Reading a nanobody's contacts with a phytanoyl-CoA dioxygenase

Target, phytanoyl-CoA dioxygenase from Pirellulaceae (possibly one domain of it): MSGLNKSLEEAGYAMLPGVFSPGQMQTLGTRLIAELEAHPGPTVLKSRGRVYGSRNLLAAAPWLVDVARTPLLLENLQSVLGDEVGLVRGLFFDKPPDRTWSLPWHRDRTIAVQDNTIPSRHFDNPTRKAGIAHLEASETLLASMLTLRIHLDAMTFENGPLSVIPGSHLLDVAKEHPAVVLSAQPGDVLAMRPLLSHASSMSKEGTTAHRRIVHLEFAAARSLPDGVQWHDYLSLVDR
Starting binder, a nanobody: QVQLVESGGGLVQPGRSLRLSCAASGYNIQFSSAAWYRQAPGKQRELVASIGSFGDTKYADSVKGRFTISRDNGKNTVYLQMNSLKPEDTAVYYCNVFSGKYWGQGTQVTVSS

In silico complex, binder last:
């Protein structure tokens, strides 16, 4: 408990090892892919007939809120975000062997909302991704959020691992840390702040390895300033 | 179309046992939470037992040690084993799945001399 909060405060991330078994991850992945294939639409990304991503995971697989309620995860989420914690966005990513990709260094600054046309000093840069309205949220709001990445496959040097800059979530503090390449086993859960600077590389050529991730974003409160509303808010504590 | 069908209720004497079943169709219960609630006449519906996505359970204090919730994902079914039944266990028992999203119609349990 205190160790996780300290790591998130100081480094902006922490790995929670062995939250789920590899077998649970295999079964979860099989079901998730089947449901994404059964509910096609602009939020489901395909290459050569295979699903490799989803931008609106909670529509296809809302049961993921119960996965997040797993006692170890729920206890940690409440410790970091408090008793109003809610699941607000879900994304699925894969780097399959026949379609790899990379992302340059960035921070996760956007949230999904119902209406991105409401004037507000707390939000900026309205966009629309696969038909869903988004806004860039204030740094204060983003600092009160947490991301959990559930690893369905191992994350290794071969399959486009995530790199982070420890401490980079603290935007007004001049801390210079070298980048760290992360690794994970299936069932490990990465907790990270949205403002943590991170990047991913392409998979190594010739690999047969997938790197599937369920990416879940959590907020501390349902309320947003100026009448803005989350696209989804699934409370983890209250029904 | 999602349906939850409870069965196994009935009239029994104190000290006896019943096993409730909740068979789901149209929804795969794997990775969802499930629970049993009960409602006695004139009272609020109360949680009896719950089971999480990966088997973690919780029980109301009044039933701990006597009731056991379980699930069989292969049969898409949730169970409540009720032992050492007491008159105060008399209620309509409701199954729910997915944190209250899907509810059954209920099965009556009556414990009476």
């Amino acid at each position: 408990m205190s160790g996780l909060n300290k790591s998130l405060e100081e480094a902006g991330y922490a790995m929670l090892p062995g939250v789920f078994s590899p077998g649970q991850m295999q079964t979860l992945g099989t079901r998730l892919i089947a449901e994404l294939e059964a509910h096609p639409g602009p939020t489901v990304l395909k290459s050569r007939g295979r699903v490799y991503g989803s931008r609106n995971l909670l529509a296809a697989a809302p049961w993921l809120v119960d996965v997040a309620r797993t006692p170890l995860l729920l206890e940690n989420l409440q410790s970091v975000l408090g008793d109003e914690v809610g699941l607000v966005r879900g994304l699925f990513f894969d780097k399959p062997p026949d379609r790899t990709w990379s992302l340059p260094w960035h921070r996760d600054r956007t949230i999904a909302v119902q209406d991105n046309t409401i004037p507000s000093r707390h939000f900026d840069n309205p966009t629309r991704k696969a038909g869903i309205a988004h806004l860039e949220a204030s740094e204060t709001l983003l600092a009160s959020m947490l991301t959990l990445r559930i690893h369905l496959d191992a994350m290794t040097f071969e399959n486009g691992p995530l790199s982070v800059i420890p401490g980079s979530h603290l935007l007004d503090v001049a801390k210079e840390h070298p980048a760290v390449v992360l690794s994970a086993q299936p069932g490990d859960v990465l907790a990270m702040r949205p403002l943590l600077s991170h990047a991913s590389s392409m998979s190594k050529e010739g690999t047969t390895a997938h790197r599937r991730i369920v990416h879940l974003e959590f907020a501390a409160a349902r309320s947003l300033p100026d009448g803005v509303q989350w696209h989804d808010y699934l409370s983890l504590v209250d029904r | 179309q999602v349906q939850l069908v409870e069965s196994g209720g009935g009239l029994v004497q104190p000290g006896r046992s019943l096993r409730l079943s909740c068979a789901a169709s149209g929804y795969n219960i794997q990775f969802s939470s499930a629970a049993w609630y009960r409602q006695a006449p004139g009272k609020q519906r109360e949680l009896v037992a719950s089971i999480g996505s990966f088997g973690d359970t919780k029980y109301a204090d009044s039933v701990k040690g006597r009731f056991t919730i379980s699930r069989d994902n292969g049969k898409n079914t949730v169970y409540l084993q009720m032992n050492s039944l007491k008159p105060e266990d008399t209620a309509v028992y409701y199954c729910n799945v997915f944190s209250g999203k899907y509810w059954g119609q209920g099965t009556q349990v009556t414990v009476s001399s």

The site on the target combines helical residues, from Gln24 to Arg31 and from Pro62 to Pro71, with two loop stretches: Phe20, and Ser235 to Arg239 near the end of the chain. It is a mixed surface. Leu28, Trp63, Val65 and Val67 offer greasy contacts, while Arg31, Asp66, Arg69 and Arg239 bring charge.

The nanobody meets it with all three CDRs. In CDR1, Asn28 and Gln30 hydrogen-bond to target Arg31 through their backbones, Phe31 packs among Thr27, Leu28, Arg31, Trp63 and Val67, and Ser33 hydrogen-bonds to Asp66. In CDR2, Ser53 also reaches Asp66, Phe54 sits against Phe20, Gln24 and Val67, and Asp56 touches Pro71. In CDR3, Phe98 packs on Pro62, Trp63 and Val65, and Ser99 hydrogen-bonds to Asp66 and Arg69.

Structures and outcomes here all come from a prediction model, not from measurement, and may not reflect real binding. Residues are numbered sequentially along each chain, not by an antibody scheme. Each mutant is compared with the reference, the best design so far, which at first is the starting nanobody.

1. If we introduced S99Y, should we expect the binder to improve? No, expect a sharp decline, so the reference stays as it is. Ser99 sits in CDR3, where it hydrogen-bonds to the target's Asp66 and Arg69 and rests against Arg239. With tyrosine there, the model no longer settles on a trustworthy placement. A likely reason is size: a small polar side chain suits this spot in the reference, and a large ring does not simply slot into its place.

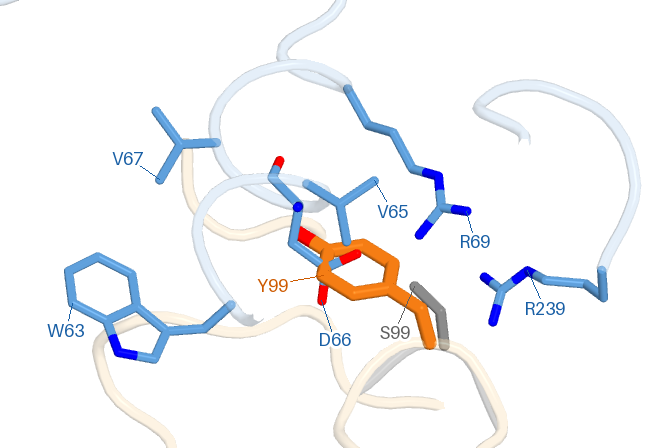
S99Y laid onto the reference's pose near target residues Asp66, Arg69 and Arg239, with the old side chain in gray, the new one in orange and the target's residues in blue. These views use one predicted model apiece and draw its polar contacts as dashes; the text goes by what most predictions agree on, which may be fewer bonds.

2. Would F54I make the binder better? Probably not; it looks far worse, and the reference is kept. Phe54, in CDR2, packs on the target's Phe20, Gln24 and Val67. Isoleucine is still greasy, but the predicted binding mode becomes unreliable. The inference is that hydrophobic character alone is not enough here, and that the flat aromatic ring matters.

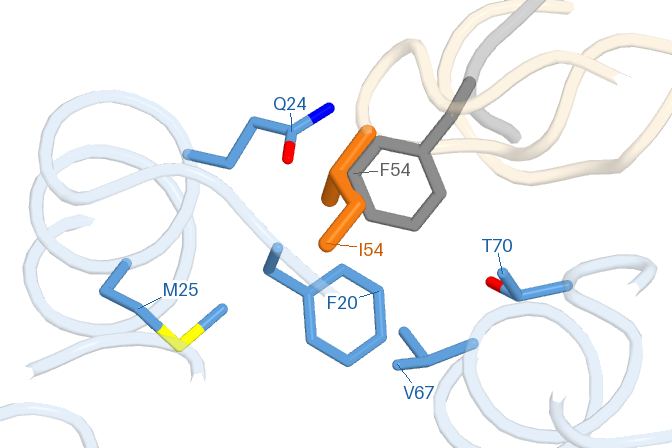
F54I in CDR2, shown with target residues Phe20, Gln24 and Val67.

3. Relative to the reference, would Y27Q, F54W and S99K together be expected to raise or lower binding to the target? Lower it, most likely, and by a wide margin; none of the three is carried forward. Tyr27 in CDR1 makes only slight contact with the target's Trp63, whereas Phe54 and Ser99 are both well engaged, the first with Phe20, Gln24 and Val67, the second with Asp66, Arg69 and Arg239. The mutant has no dependable predicted pose. Lysine would bring positive charge near two target arginines, a plausible problem, but the three substitutions cannot be separated.

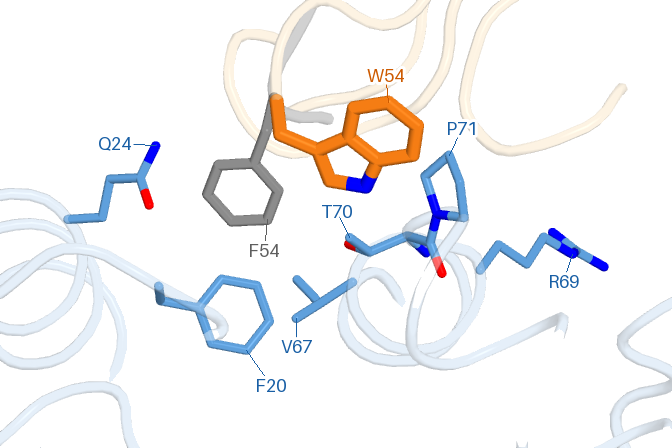
F54W laid onto the reference's pose, near target residues Phe20, Gln24, Val67 and Pro71.

4. Would F54Y be considered an affinity-maturing change? No, it is predicted to erode affinity badly, and Phe54 remains. Tyrosine keeps the aromatic ring that packs on the target's Phe20, Gln24 and Val67 and adds a hydroxyl group. Even so, the model loses confidence in how the binder docks. The added polarity and bulk may be unwelcome in this largely greasy contact, though the reference's contacts do not show which matters more.

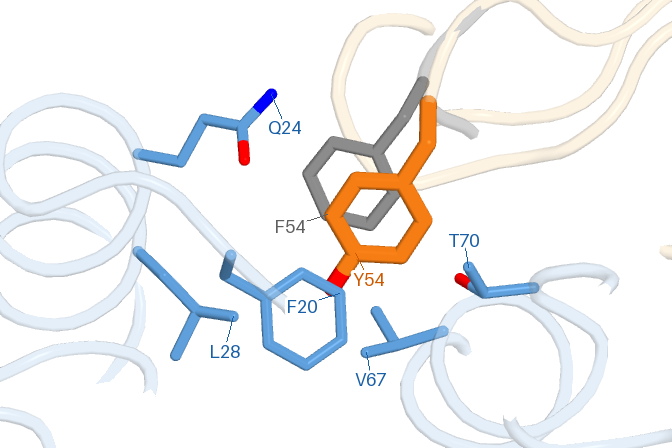
F54Y laid onto the reference's pose, near target residues Phe20, Gln24, Leu28 and Val67.

5. If we introduced D56G, should we expect the binder to improve? No, expect a steep decline; the reference is unchanged. Asp56, near the end of CDR2, has one listed contact, packing on the target's Pro71. Glycine removes the side chain altogether, and the predicted complex is no longer well defined. Losing one modest contact seems too little to explain so large a fall. Glycine also makes a chain more flexible, which may contribute, but the contacts do not settle it.

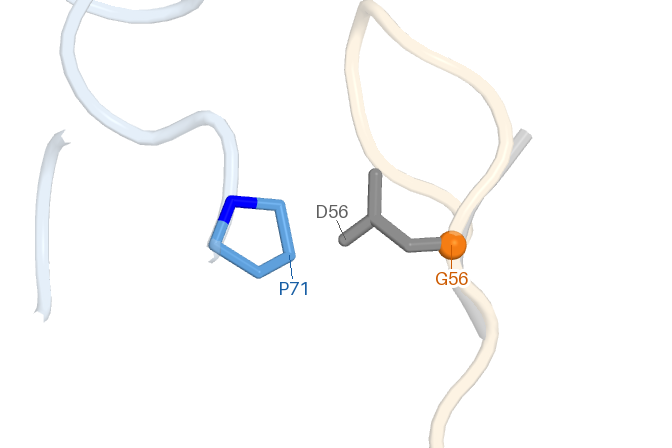
D56G laid onto the reference's pose, beside target residue Pro71.

6. Would F54I, D56M and S99Y together make the binder better? Probably not; the combination looks far worse, and all three are dropped. It alters two CDR2 positions, Phe54 against the target's Phe20, Gln24 and Val67 and Asp56 against Pro71, along with Ser99 in CDR3, which hydrogen-bonds to Asp66 and Arg69. The model cannot place this mutant with any assurance. F54I and S99Y each fare badly alone, so the result is no surprise, but it says nothing separate about methionine at position 56.

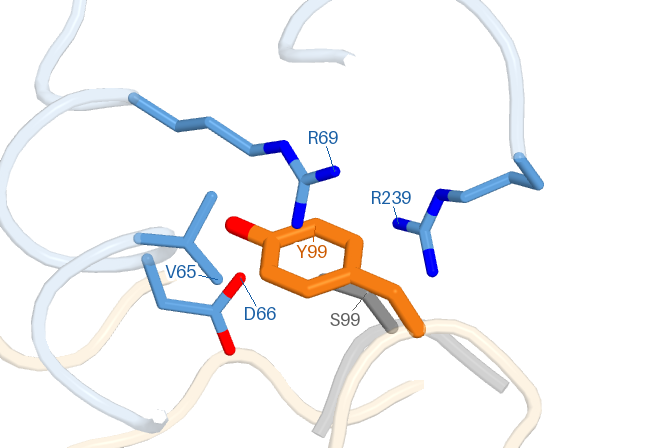
S99Y, from the triple mutant, laid onto the reference's pose near target residues Val65, Asp66, Arg69 and Arg239.

7. Relative to the reference, would F31M, S32R and S99E together be expected to raise or lower binding to the target? Lower it, most likely, and heavily, so the reference carries on without them. Phe31 is a broad CDR1 contact, reaching the target's Thr27, Leu28, Arg31, Trp63 and Val67. Its neighbor Ser32 only grazes Trp63 and Asp66, and Ser99 hydrogen-bonds to Asp66 and Arg69. The predicted interface falls apart. Glutamate at 99 would put a negative charge near Asp66, which may repel it, but the blame cannot be assigned to any one substitution.

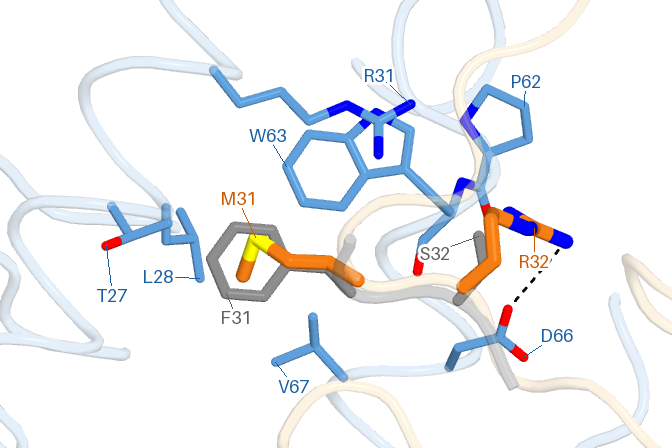
F31M and S32R in CDR1, shown with target residues Leu28, Arg31, Trp63, Asp66 and Val67.

8. Would S33R, S99Y and G100Y together be considered an affinity-maturing change? No, the set is predicted to erode affinity severely, and none of it is kept. Ser33 in CDR1 hydrogen-bonds to the target's Asp66 through both backbone and side chain. Ser99 bonds to Asp66 and Arg69, while Gly100 has no steady contact with the target. No convincing docked arrangement emerges. Three small residues become large at once, so crowding is a reasonable suspicion. S99Y is already harmful alone, leaving the effects of the other two unknown.

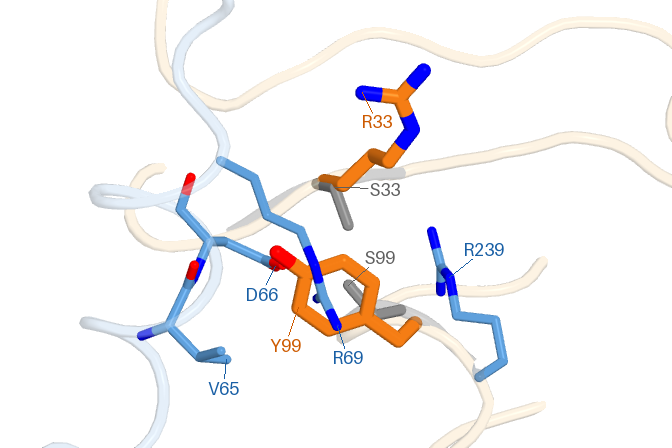
S33R and S99Y laid onto the reference's pose, near target residues Val65, Asp66, Arg69 and Arg239.

9. If we introduced N28W, should we expect the binder to improve? No, expect a marked decline, with Asn28 retained. This CDR1 residue packs on the target's Arg31 and hydrogen-bonds to it through its backbone. Tryptophan could in principle stack on an arginine, yet the model finds no firm pose for the mutant. The much larger side chain may disturb a compact contact, though that is only an inference.

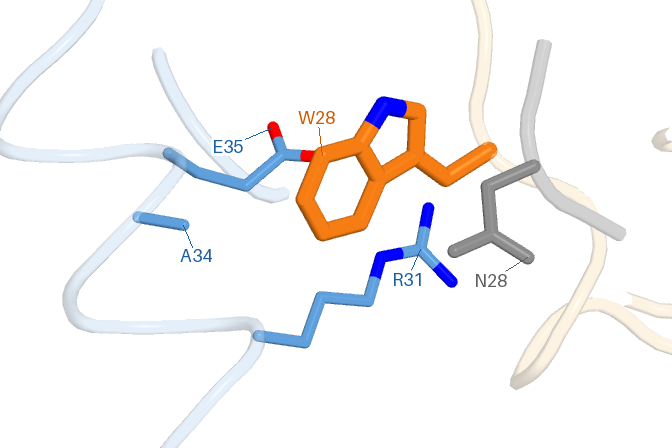
N28W in CDR1, shown with target residues Arg31, Ala34 and Glu35.

10. Would F54L make the binder better? Probably not; it looks far worse, and the reference holds. Phe54 again gives up its ring, this time for leucine, at the CDR2 contact with the target's Phe20, Gln24 and Val67. The prediction loses its grip on the binding mode, as it does with isoleucine. Greasy but non-aromatic side chains seem unable to stand in for phenylalanine here.

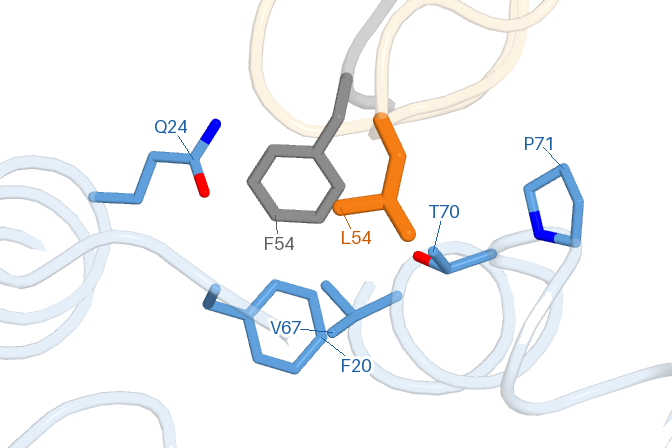
F54L laid onto the reference's pose, near target residues Phe20, Gln24, Val67 and Pro71.

11. Relative to the reference, would S99R be expected to raise or lower binding to the target? Lower it, most likely, by a large amount; Ser99 stays. Arginine might look attractive beside the target's Asp66, but the same CDR3 position also faces Arg69 and Arg239. The modelled complex becomes uncertain. Repulsion between like charges, along with the extra length, could outweigh any attraction to the aspartate.

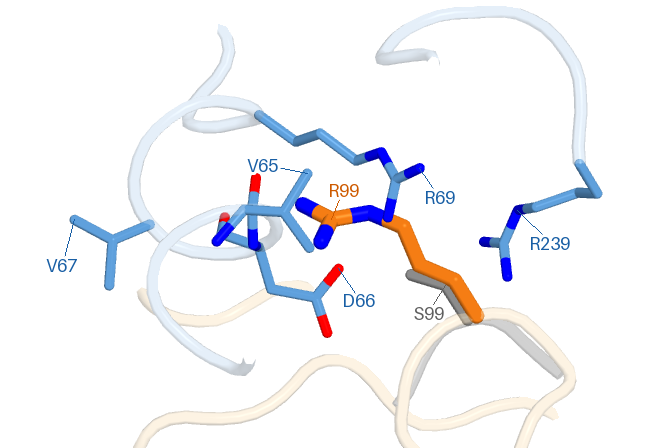
S99R laid onto the reference's pose, near target residues Asp66, Arg69 and Arg239.

12. Would F31L, S53P and S99Y together be considered an affinity-maturing change? Yes, the trio is predicted to mature affinity, and all three substitutions pass into the new reference. Leu31 keeps the contacts with the target's Thr27, Leu28, Arg31 and Trp63 but gives up Val67. Pro53 trades a hydrogen bond to the backbone of Asp66 for packing on that residue. Tyr99 gives up the serine's hydrogen bonds and packs on Arg69, Asp238 and Arg239. Elsewhere, Phe98 gains Asp66 and Asp56 loses Pro71. Since S99Y fails alone, its new neighbors at 31 and 53 probably matter, but whether one or both are needed is unresolved.

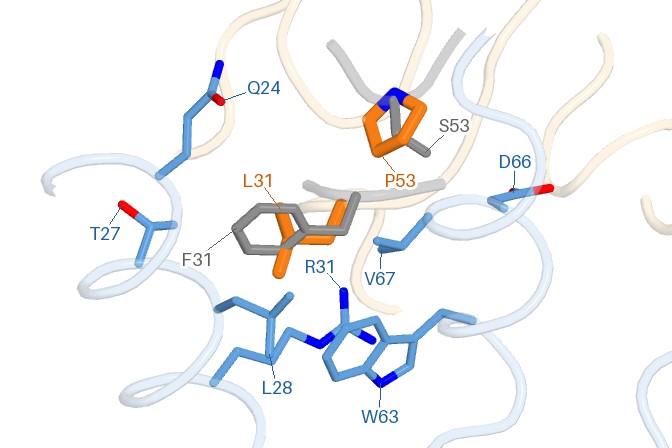
F31L and S53P, shown with target residues Leu28, Arg31, Trp63, Asp66 and Val67.

13. If we introduced Y99F, should we expect the binder to improve? Yes, improvement is expected, and Phe99 joins the reference. The change removes only the hydroxyl group from the CDR3 ring. Phe99 still packs on the target's Arg69, Asp238 and Arg239, and it adds Val237. Tyr99 has no listed hydrogen bond to the target, so losing its hydroxyl probably costs little, while a less polar ring suits contact with a valine.

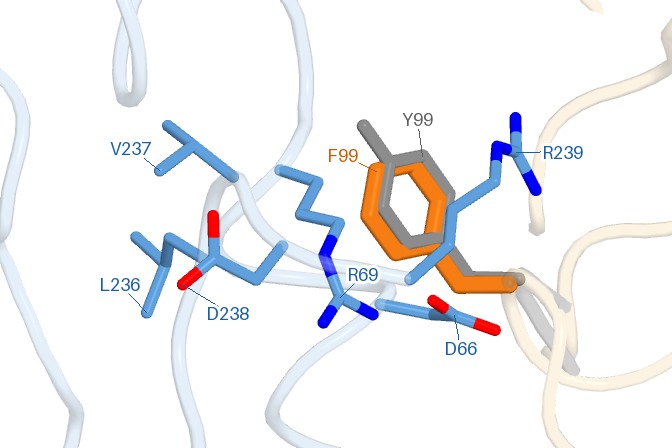
Y99F in CDR3, shown with target residues Arg69, Val237, Asp238 and Arg239.

14. Would F98L make the binder better? Probably, yes, and Leu98 is carried into the reference. In CDR3, it keeps the contacts with the target's Pro62 and Trp63 but drops Val65 and Asp66. Around it, Ser33 gains packing on Asp66, while Phe99 gains a backbone hydrogen bond to Asp66 and packing on Leu236. There are losses too: Tyr37 no longer hydrogen-bonds to Arg239, and Phe54 leaves Val67. A plausible reading is that the smaller side chain lets its neighbors settle better.

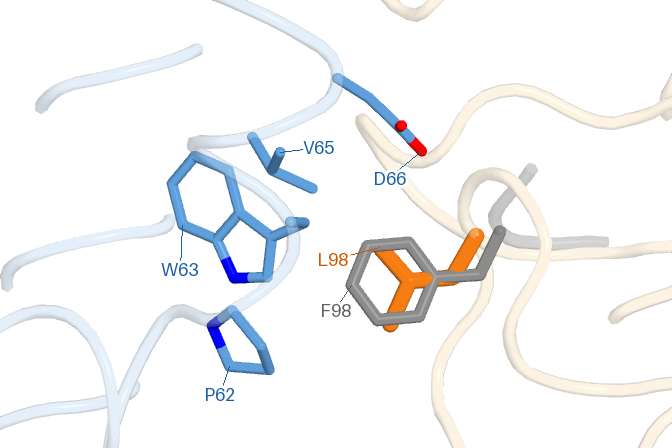
F98L in CDR3, shown with target residues Pro62, Trp63, Val65 and Asp66.

This last mutant is the best design overall, predicted to be far better than the starting nanobody. It carries F31L, S53P, F98L and, at position 99, serine replaced by phenylalanine.

Final binder: QVQLVESGGGLVQPGRSLRLSCAASGYNIQLSSAAWYRQAPGKQRELVASIGPFGDTKYADSVKGRFTISRDNGKNTVYLQMNSLKPEDTAVYYCNVLFGKYWGQGTQVTVSS

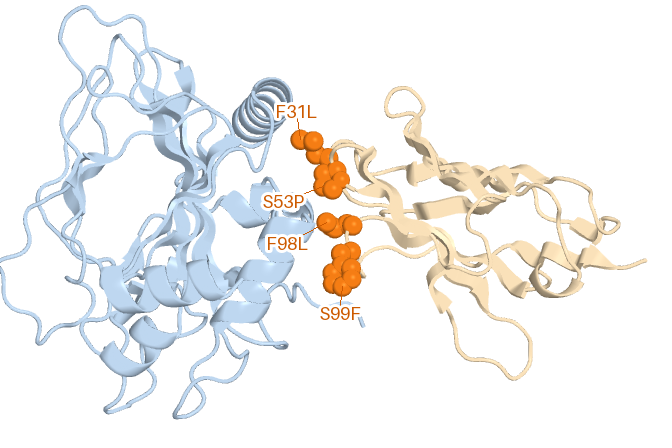
The whole final complex, with the target in pale blue, the binder in pale orange and the side chains that differ from the start as orange spheres.

What does this target want from a binder? At position 54, the predictions favor phenylalanine against Phe20 and Gln24. Isoleucine, leucine and tyrosine each fail alone there, and tryptophan fails in company. At position 99, they favor an aromatic, greasy side chain near Arg69, Leu236 and Val237, but only in the right surroundings: tyrosine works alongside F31L and S53P, not alone, and phenylalanine then improves on it. Arginine at 99 looks harmful, and lysine and glutamate appear only in failed combinations.

At position 98, leucine against Pro62 and Trp63 is favored over phenylalanine. Leucine at 31 and proline at 53 belong to a successful set, so their separate worth is unproven. Small, polar Ser33 is worth keeping for its hydrogen bonds to Asp66, although arginine there was tested only in a group. Asn28 and Gln30 meet Arg31 in CDR1; tryptophan at 28 is best avoided, and Gln30 was never varied. Asp56 is also best left alone, at least in place of glycine, even though its contact with Pro71 disappears as the design improves. Overall, the predictions favor compact, greasy packing around a few hydrogen bonds to Asp66 and Arg31, and they disfavor adding bulk or charge at one position without regard to its neighbors.